Student: The target is a leucine-rich repeat domain-containing protein from an unclassified Paenibacillus: MNKNDDESLTKEDLESLTDVFLSGKGIKSLQGLEYAVNVTTLDLSRNPINDLSPLAGLIKLRRLEAADNNIKDLAPVSKTTGLG

The starting antibody Fv, each chain numbered sequentially, is: VH: EVQLVESGGGLVQPGGSLRLSCAASGFPFVAIPIHWVRQAPGKGLEWVAYILALFSLTSYADSVKGRFTISADTSKNTAYLQMNSLRAEDTAVYYCARENGENPGELNNYFDYWGQGTLVTVSS VL: DIQMTQSPSSLSASVGDRVTITCRASQSIGSNLAWYQQKPGKAPKLLIYSASSLQSGVPSRFSGSRSGTDFTLTISSLQPEDFATYYCQQYTSPSGLTFGQGTKVEIK

A model of the two together, with the target as the first chain:
């Protein structure tokens, strides 16, 4: 959880997010995204991400695009997303 | 409505420093990358740097690496460009621009909103 | 870096003319190309994204197309307000974004 203190990034900032489109941004780590509890659509395609565990608790997530990453384990999103 | 307002430009000597600000409003600043793009007088556009505040992710053009630092303060919805070791070729209008945050399923590293720019002049 | 070679560097045309501006990428960029219009003293304005998609609020006389690494911006019927400089931009990655050199369109 890299930016969950009160200096520059707040939980309220993350809780306001619903649709997040970040394809091809060079993202390696999703730490901090676990606080984006209202996200429903998330595009993380074409990033060098290998760990989806911050997404495990995002129960409102309905559409996740994660193609062209370095993901080895999809278990975090198989249990908590409404992909079906 | 989306707004981006640059400030902090001015006249500076070679080797000097200057910090530009980009005050943003009307969009979820934390999740939308902000870029700096510059334009030397009478010349074309040159990408300089970007920041994605959500992950503190930054990147720079080779021409400015090691001299410029981009940062953000999400409490103020403001991005900054710290410019050190300035050279005559850094003279330009500096624009901040945001990426399109509404285009799912596609690469979106193009800029649907720009500020009006701030002029930096590096001259003896 | 991917170089974008834009041509012509300038052109003159009459109101009502069809104007064509081209941009060539030094390597494959797919359809990851945008077109901008810039009027003197103003910031660039997005016209086209994804090579051929028209940005909201942009007049339908503007269109874009792709053939391999060659990209074209077309103005079907030039209007007096279209006097401006036009830039292409590739965006195949989050860094190393590059613009063409620009095409200045002057109205006769």
């Amino acid at each position: 959880m890299n930016k969950n203190d009160d200096e520059s990034l707040t939980k309220e900032d993350l809780e306001s997010l619903t649709d997040v489109f970040l394809s091809g941004k060079g993202i390696k780590s999703l730490q901090g995204l676990e606080y984006a509890v209202n996200v429903t659509t998330l595009d993380l395609s074409r990033n060098p991400i290998n760990d989806l565990s911050p997404l495990a608790g995002l129960i409102k997530l309905r559409r996740l695009e994660a193609a062209d990453n370095n993901i080895k384990d999809l278990a975090p999103v198989s249990k908590t997303t409404g992909l079906g | 409505e989306v707004q981006l307002v640059e400030s902090g430009g001015g006249l500076v000597q070679p080797g000097g420093s200057l910090r530009l600000s980009c005050a943003a409003s009307g969009f979820p600043f934390v999740a939308i990358p902000i870029h700096w793009v510059r334009q030397a007088p009478g010349k074309g556009l040159e990408w300089v740097a970007y920041i994605l505040a959500l992950f503190s992710l930054t990147s720079y053009a080779d021409s400015v690496k090691g001299r410029f630092t981009i940062s953000a303060d999400t409490s103020k919805n403001t991005a900054y460009l710290q410019m050190n070791s300035l050279r005559a070729e850094d003279t330009a209008v500096y624009y901040c621009a945001r990426e399109n945050g509404e285009n799912p399923g596609e690469l979106n590293n193009y800029f649907d909103y720009w500020g009006q720019g701030t002029l930096v002049t590096v001259s003896s | 870096d991917i170089q974008m070679t834009q041509s012509p560097s300038s052109l003159s045309a009459s109101v009502g003319d069809r104007v064509t501006i081209t941009c060539r990428a030094s390597q494959s960029i797919g359809s990851n190309l945008a077109w901008y219009q810039q009027k003197p003293g103003k910031a660039p304005k997005l016209l086209i994204y994804s090579a051929s998609s028209l940005q909201s609020g942009v007049p339908s006389r503007f269109s874009g197309s792709r053939s391999g690494t060659d990209f074209t911006l077309t103005i079907s019927s030039l209007q007096p307000e279209d006097f401006a400089t036009y830039y292409c931009q590739q965006y195949t990655s989050p860094s190393g974004l590059t613009f063409g050199q620009g095409t200045k369109v002057e109205i006769k």

Tutor: None of these binders has been made or tested; structures and binding effects alike are predictions.

Student: What does heavy-chain A31M+L57I do?

Tutor: A31 rests on target L17, and L57 on target G26 and I27. The modelled interface deteriorates. M31 adds target V20, but I57 loses G26 and heavy-chain V30 leaves L17, perhaps outweighing that gain.

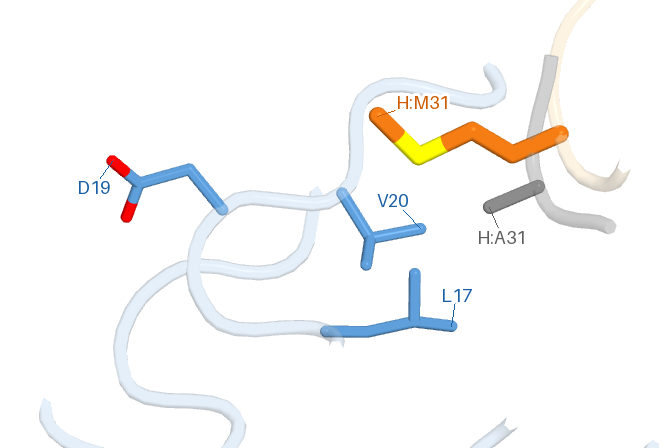
Heavy-chain A31M beside target L17 and V20, with the old side chain gray, the new orange and target residues blue. Each close-up shows one of several predicted models, with close polar atoms joined by dashes; the text counts only contacts that most of the models share.

Student: From the start again, heavy-chain E99D+E106G?

Tutor: E99 packs against target K25 and forms a salt bridge with it; E106 grazes target S23, D43 and R46. The modelled interface deteriorates. Shorter D99 keeps only the bridge, and heavy-chain G105 and N108 lose hydrogen bonds to D43 and K25, respectively. Either mutation could be responsible.

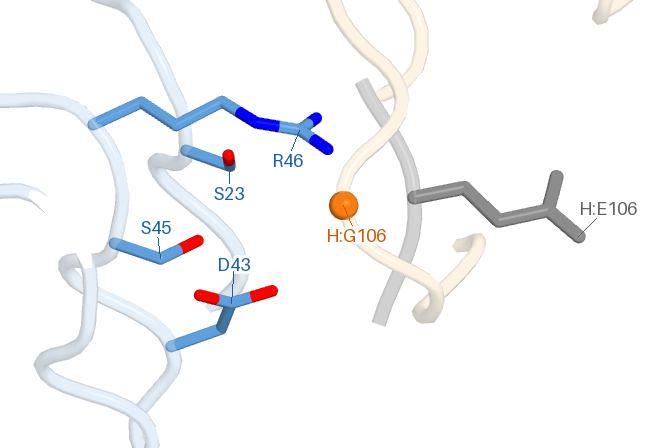
Heavy-chain E106G near target S23, D43 and R46.

Student: And heavy-chain L107V?

Tutor: L107 lies against target R46. The modelled interface holds steady. Valine only skims target S23, G24 and R46, so close packing here seems dispensable.

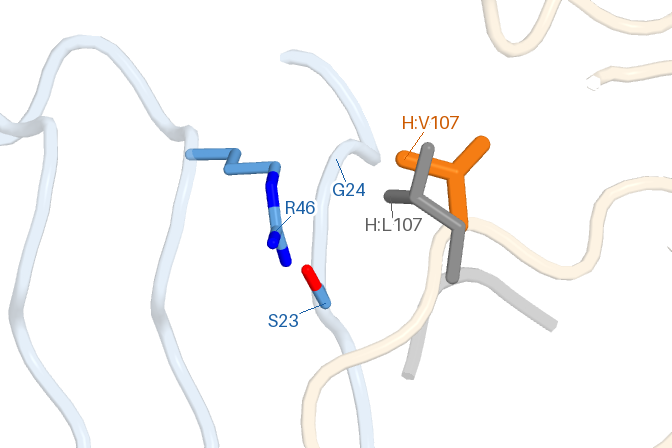
Heavy-chain L107V with target S23, G24 and R46.

Student: What about heavy-chain E102R?

Tutor: E102 brushes target F21. The modelled interface hardly changes. Arginine is equally peripheral, suggesting that charge matters little here.

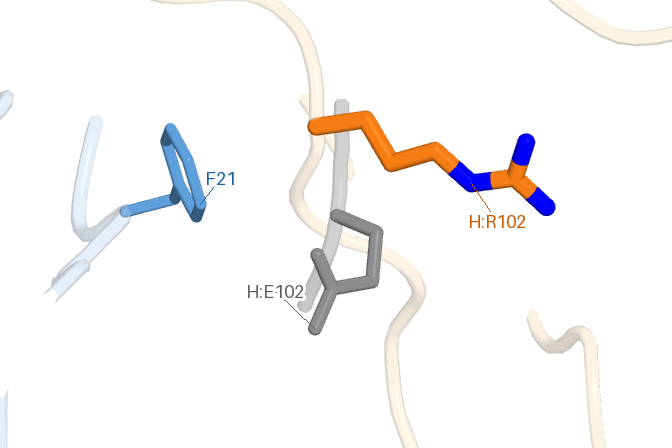
Heavy-chain E102R beside target F21.

Student: How does heavy-chain Y50D+L57P fare?

Tutor: Y50 hydrogen-bonds to target K25's backbone, while L57 covers target G26 and I27. The modelled interface deteriorates sharply. No reliable pose emerges, so the new contacts are unknown. Aspartate's short reach or proline's rigidity might disrupt CDR-H2.

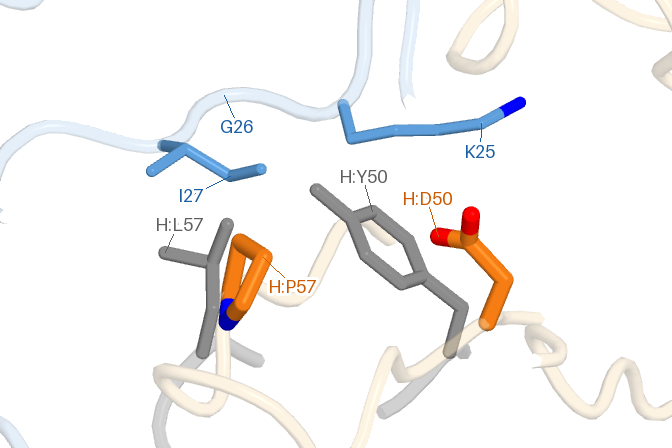
Heavy-chain Y50D+L57P with target K25, G26 and I27.

Student: And light-chain S93G?

Tutor: S93, in CDR-L3, has no lasting target contact. The modelled interface stays much the same. Glycine just grazes target G24, so the serine probably contributes little. The start remains the best design so far.

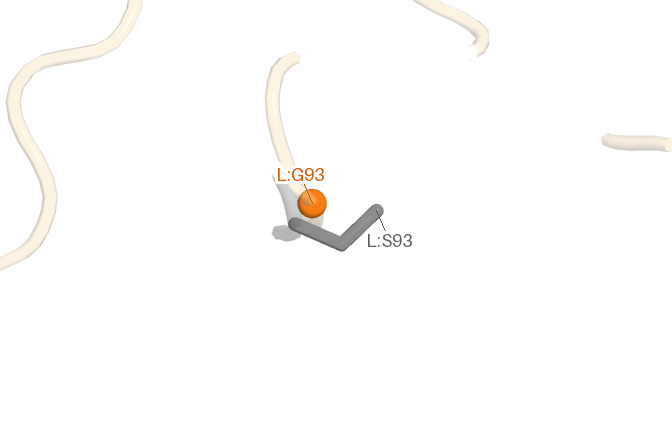
Light-chain S93G, with no target residue close enough to draw.

Student: What happens with heavy-chain F55Y+E106W?

Tutor: F55 nestles against target I27, L30 and L33; E106 skims target S23, D43 and R46. The modelled interface deteriorates greatly. Y55 trades L33 for target S29, and W106 leans on R46. A hydroxyl may suit that hydrophobic patch poorly, though the bulky tryptophan could also be responsible.

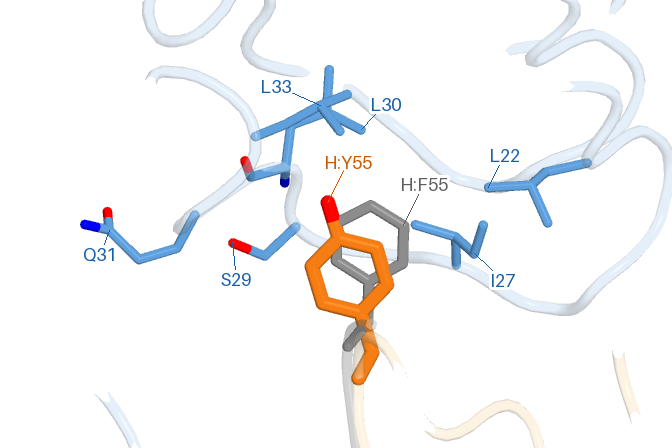
Heavy-chain F55Y among target I27, S29, L30 and L33.

Student: And light-chain P94V?

Tutor: P94 sits against target G24 and K25. The modelled interface improves, making this mutant the best design so far. Valine retains only K25, so contacts don't explain the gain; removing proline's constraint may let the loop settle.

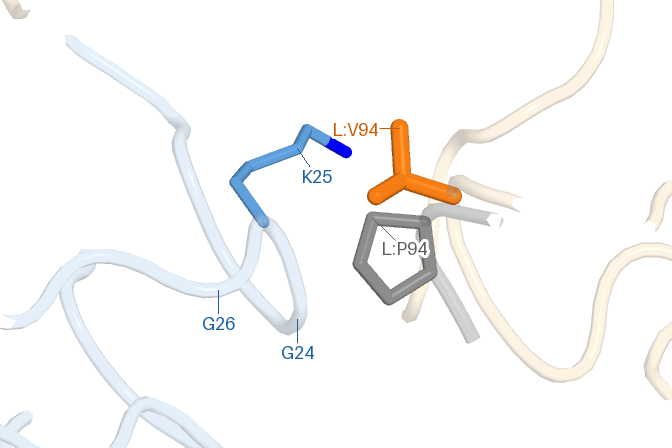
Light-chain P94V beside target G24, K25 and G26.

Student: On that background, heavy-chain L107Q?

Tutor: L107 now touches target S23 and R46. The modelled interface deteriorates. Glutamine merely brushes target G24, and heavy-chain N109 loses its hydrogen bond to target K25. Since valine is tolerated, the position may prefer nonpolar side chains.

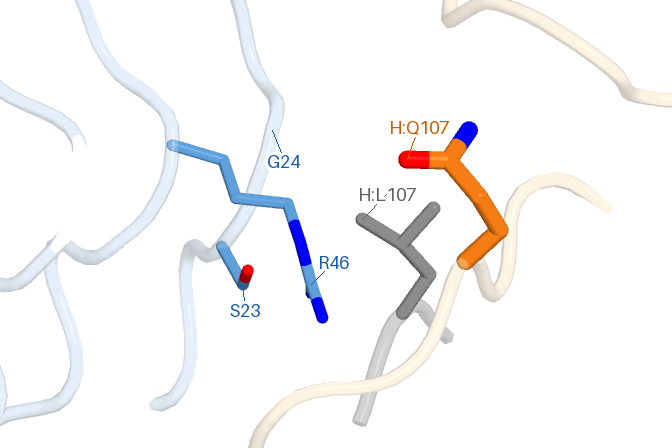
Heavy-chain L107Q with target S23, G24 and R46.

Student: What about heavy-chain L52Y?

Tutor: L52 fits against target L22 and I27. The modelled interface deteriorates severely. Tyrosine exchanges I27 for target K25, and the pose shifts: heavy-chain V30 leaves target L9 and L17, and heavy-chain Y50 loses its hydrogen bond. The ring is probably too large for this site.

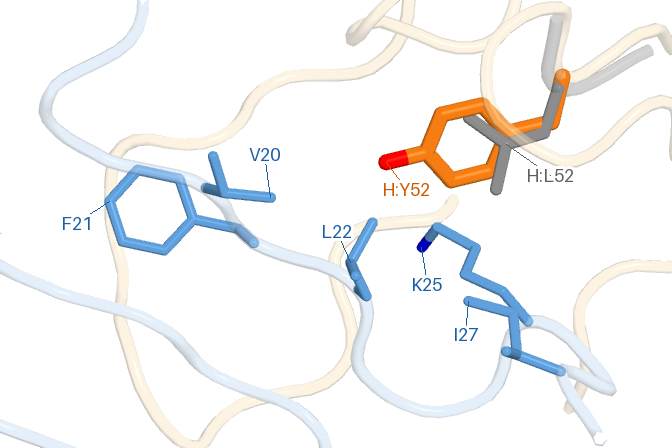
Heavy-chain L52Y among target L22, K25 and I27.

Student: And heavy-chain E106G + light-chain V94S?

Tutor: E106 grazes target S23, and V94 contacts target K25. The modelled interface is essentially unchanged, so neither mutation is kept. Both replacements preserve those contacts, suggesting that glutamate is expendable and position 94 needn't be hydrophobic.

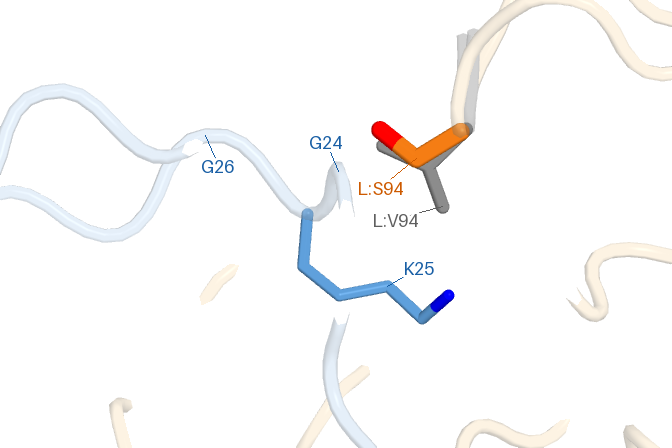
Light-chain V94S near target G24, K25 and G26.

Student: How does heavy-chain G101S+N109S fare?

Tutor: In CDR-H3, G101 skims target F21 and N109 hydrogen-bonds to target K25. The modelled interface improves, and this mutant becomes the best design so far. S101 packs against F21, while S109 scarcely reaches K25. Added contact with the aromatic ring may outweigh the lost bond, but neither mutation can be credited alone.

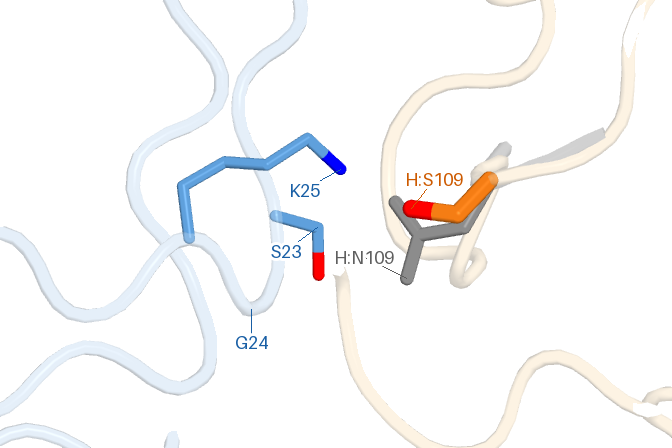
Heavy-chain N109S beside target S23, G24 and K25.

Student: From there, light-chain V94D?

Tutor: V94 rests on target K25. The modelled interface deteriorates. Aspartate makes no stable contact, and heavy-chain P33 also loses K25. Despite the lysine's opposite charge, no salt bridge forms; the carboxylate may prefer to stay in water.

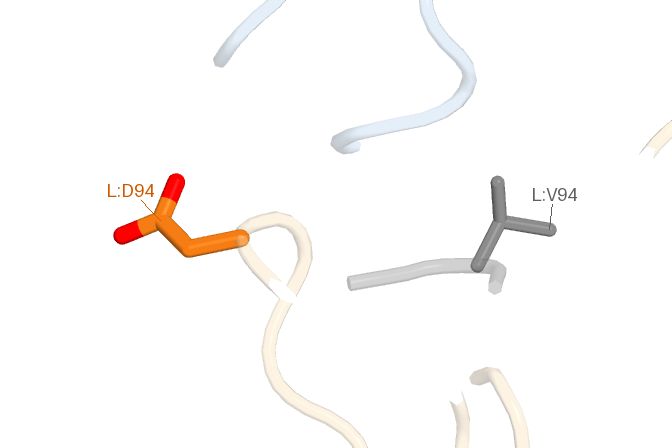
Light-chain V94D, with the old binder overlaid on the new pose and no target residue close enough to draw.

Student: What does heavy-chain A53I do?

Tutor: A53 lightly touches target L9. The modelled interface stays level, so alanine remains. Isoleucine packs against L9, but heavy-chain V30 swaps target L17 for D13, possibly cancelling the benefit.

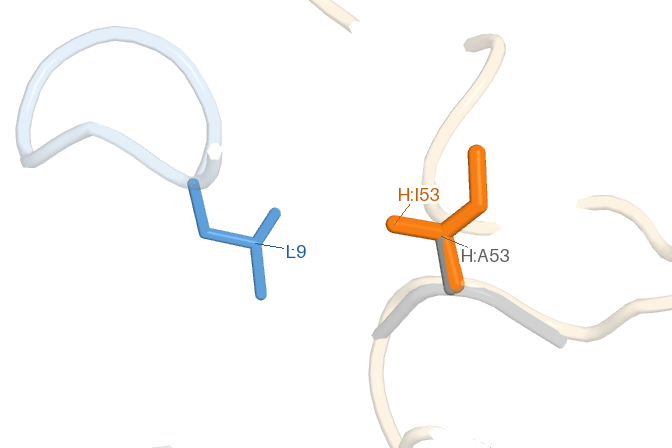
Heavy-chain A53I beside target L9.

Student: And heavy-chain S101P + light-chain V94P?

Tutor: S101 lies against target F21, and V94 against target K25. The modelled interface deteriorates. P94 regains target G24, but P101 only grazes F21, heavy-chain P33 leaves K25, and heavy-chain T74 loses a hydrogen bond to target S8. This fits proline being restrictive at 94, though P101 may contribute.

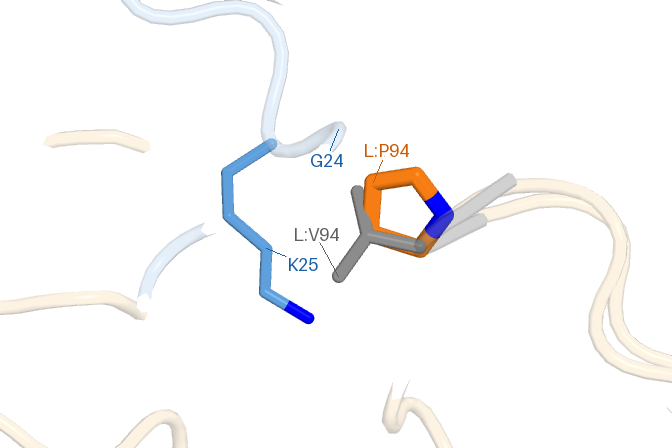
Light-chain V94P with target G24 and K25.

Student: Which design is best overall?

Tutor: The one carrying light-chain P94V and heavy-chain G101S+N109S: VH: EVQLVESGGGLVQPGGSLRLSCAASGFPFVAIPIHWVRQAPGKGLEWVAYILALFSLTSYADSVKGRFTISADTSKNTAYLQMNSLRAEDTAVYYCARENSENPGELNSYFDYWGQGTLVTVSS VL: DIQMTQSPSSLSASVGDRVTITCRASQSIGSNLAWYQQKPGKAPKLLIYSASSLQSGVPSRFSGSRSGTDFTLTISSLQPEDFATYYCQQYTSVSGLTFGQGTKVEIK

Its modelled interface improves on the start and is predicted with moderate confidence.

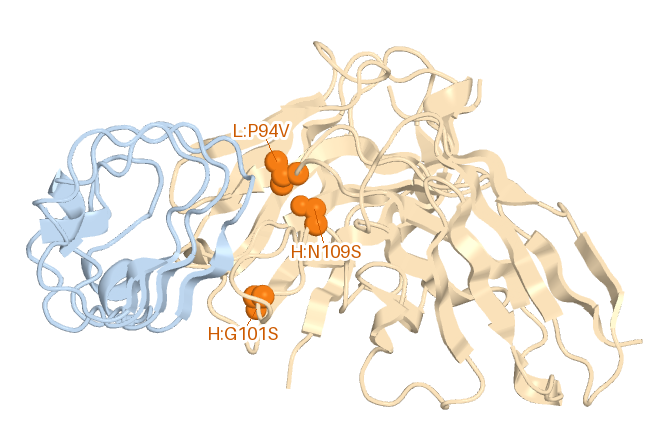
The final complex, with the target pale blue, the binder pale orange and side chains differing from the start as orange spheres.

Student: What does this target want from a binder?

Tutor: The predictions favor hydrophobic side chains on its nonpolar surface: heavy-chain L52, F55 and L57 across target L22, I27 and L30, and heavy-chain V30 and A31 across target L9, L17 and V20.

They also favor surrounding target K25, with a salt bridge from heavy-chain E99, hydrogen bonds from heavy-chain Y50 and N108, and packing from heavy-chain P33 and light-chain 94, ideally a smallish, uncharged residue other than proline.

Elsewhere, compact heavy-chain S101 and P104 meet target F21, and nonpolar heavy-chain L107 meets target S23 and R46. Hydrogen bonds link heavy-chain G105's backbone to target D43 and R46, and heavy-chain framework D73 and T74 to the region around target S8.

The predictions argue against tyrosine at heavy-chain 52, glutamine at heavy-chain 107, and proline or aspartate at light-chain 94. Heavy-chain Y50D+L57P and F55Y+E106W are strongly disfavored as pairs.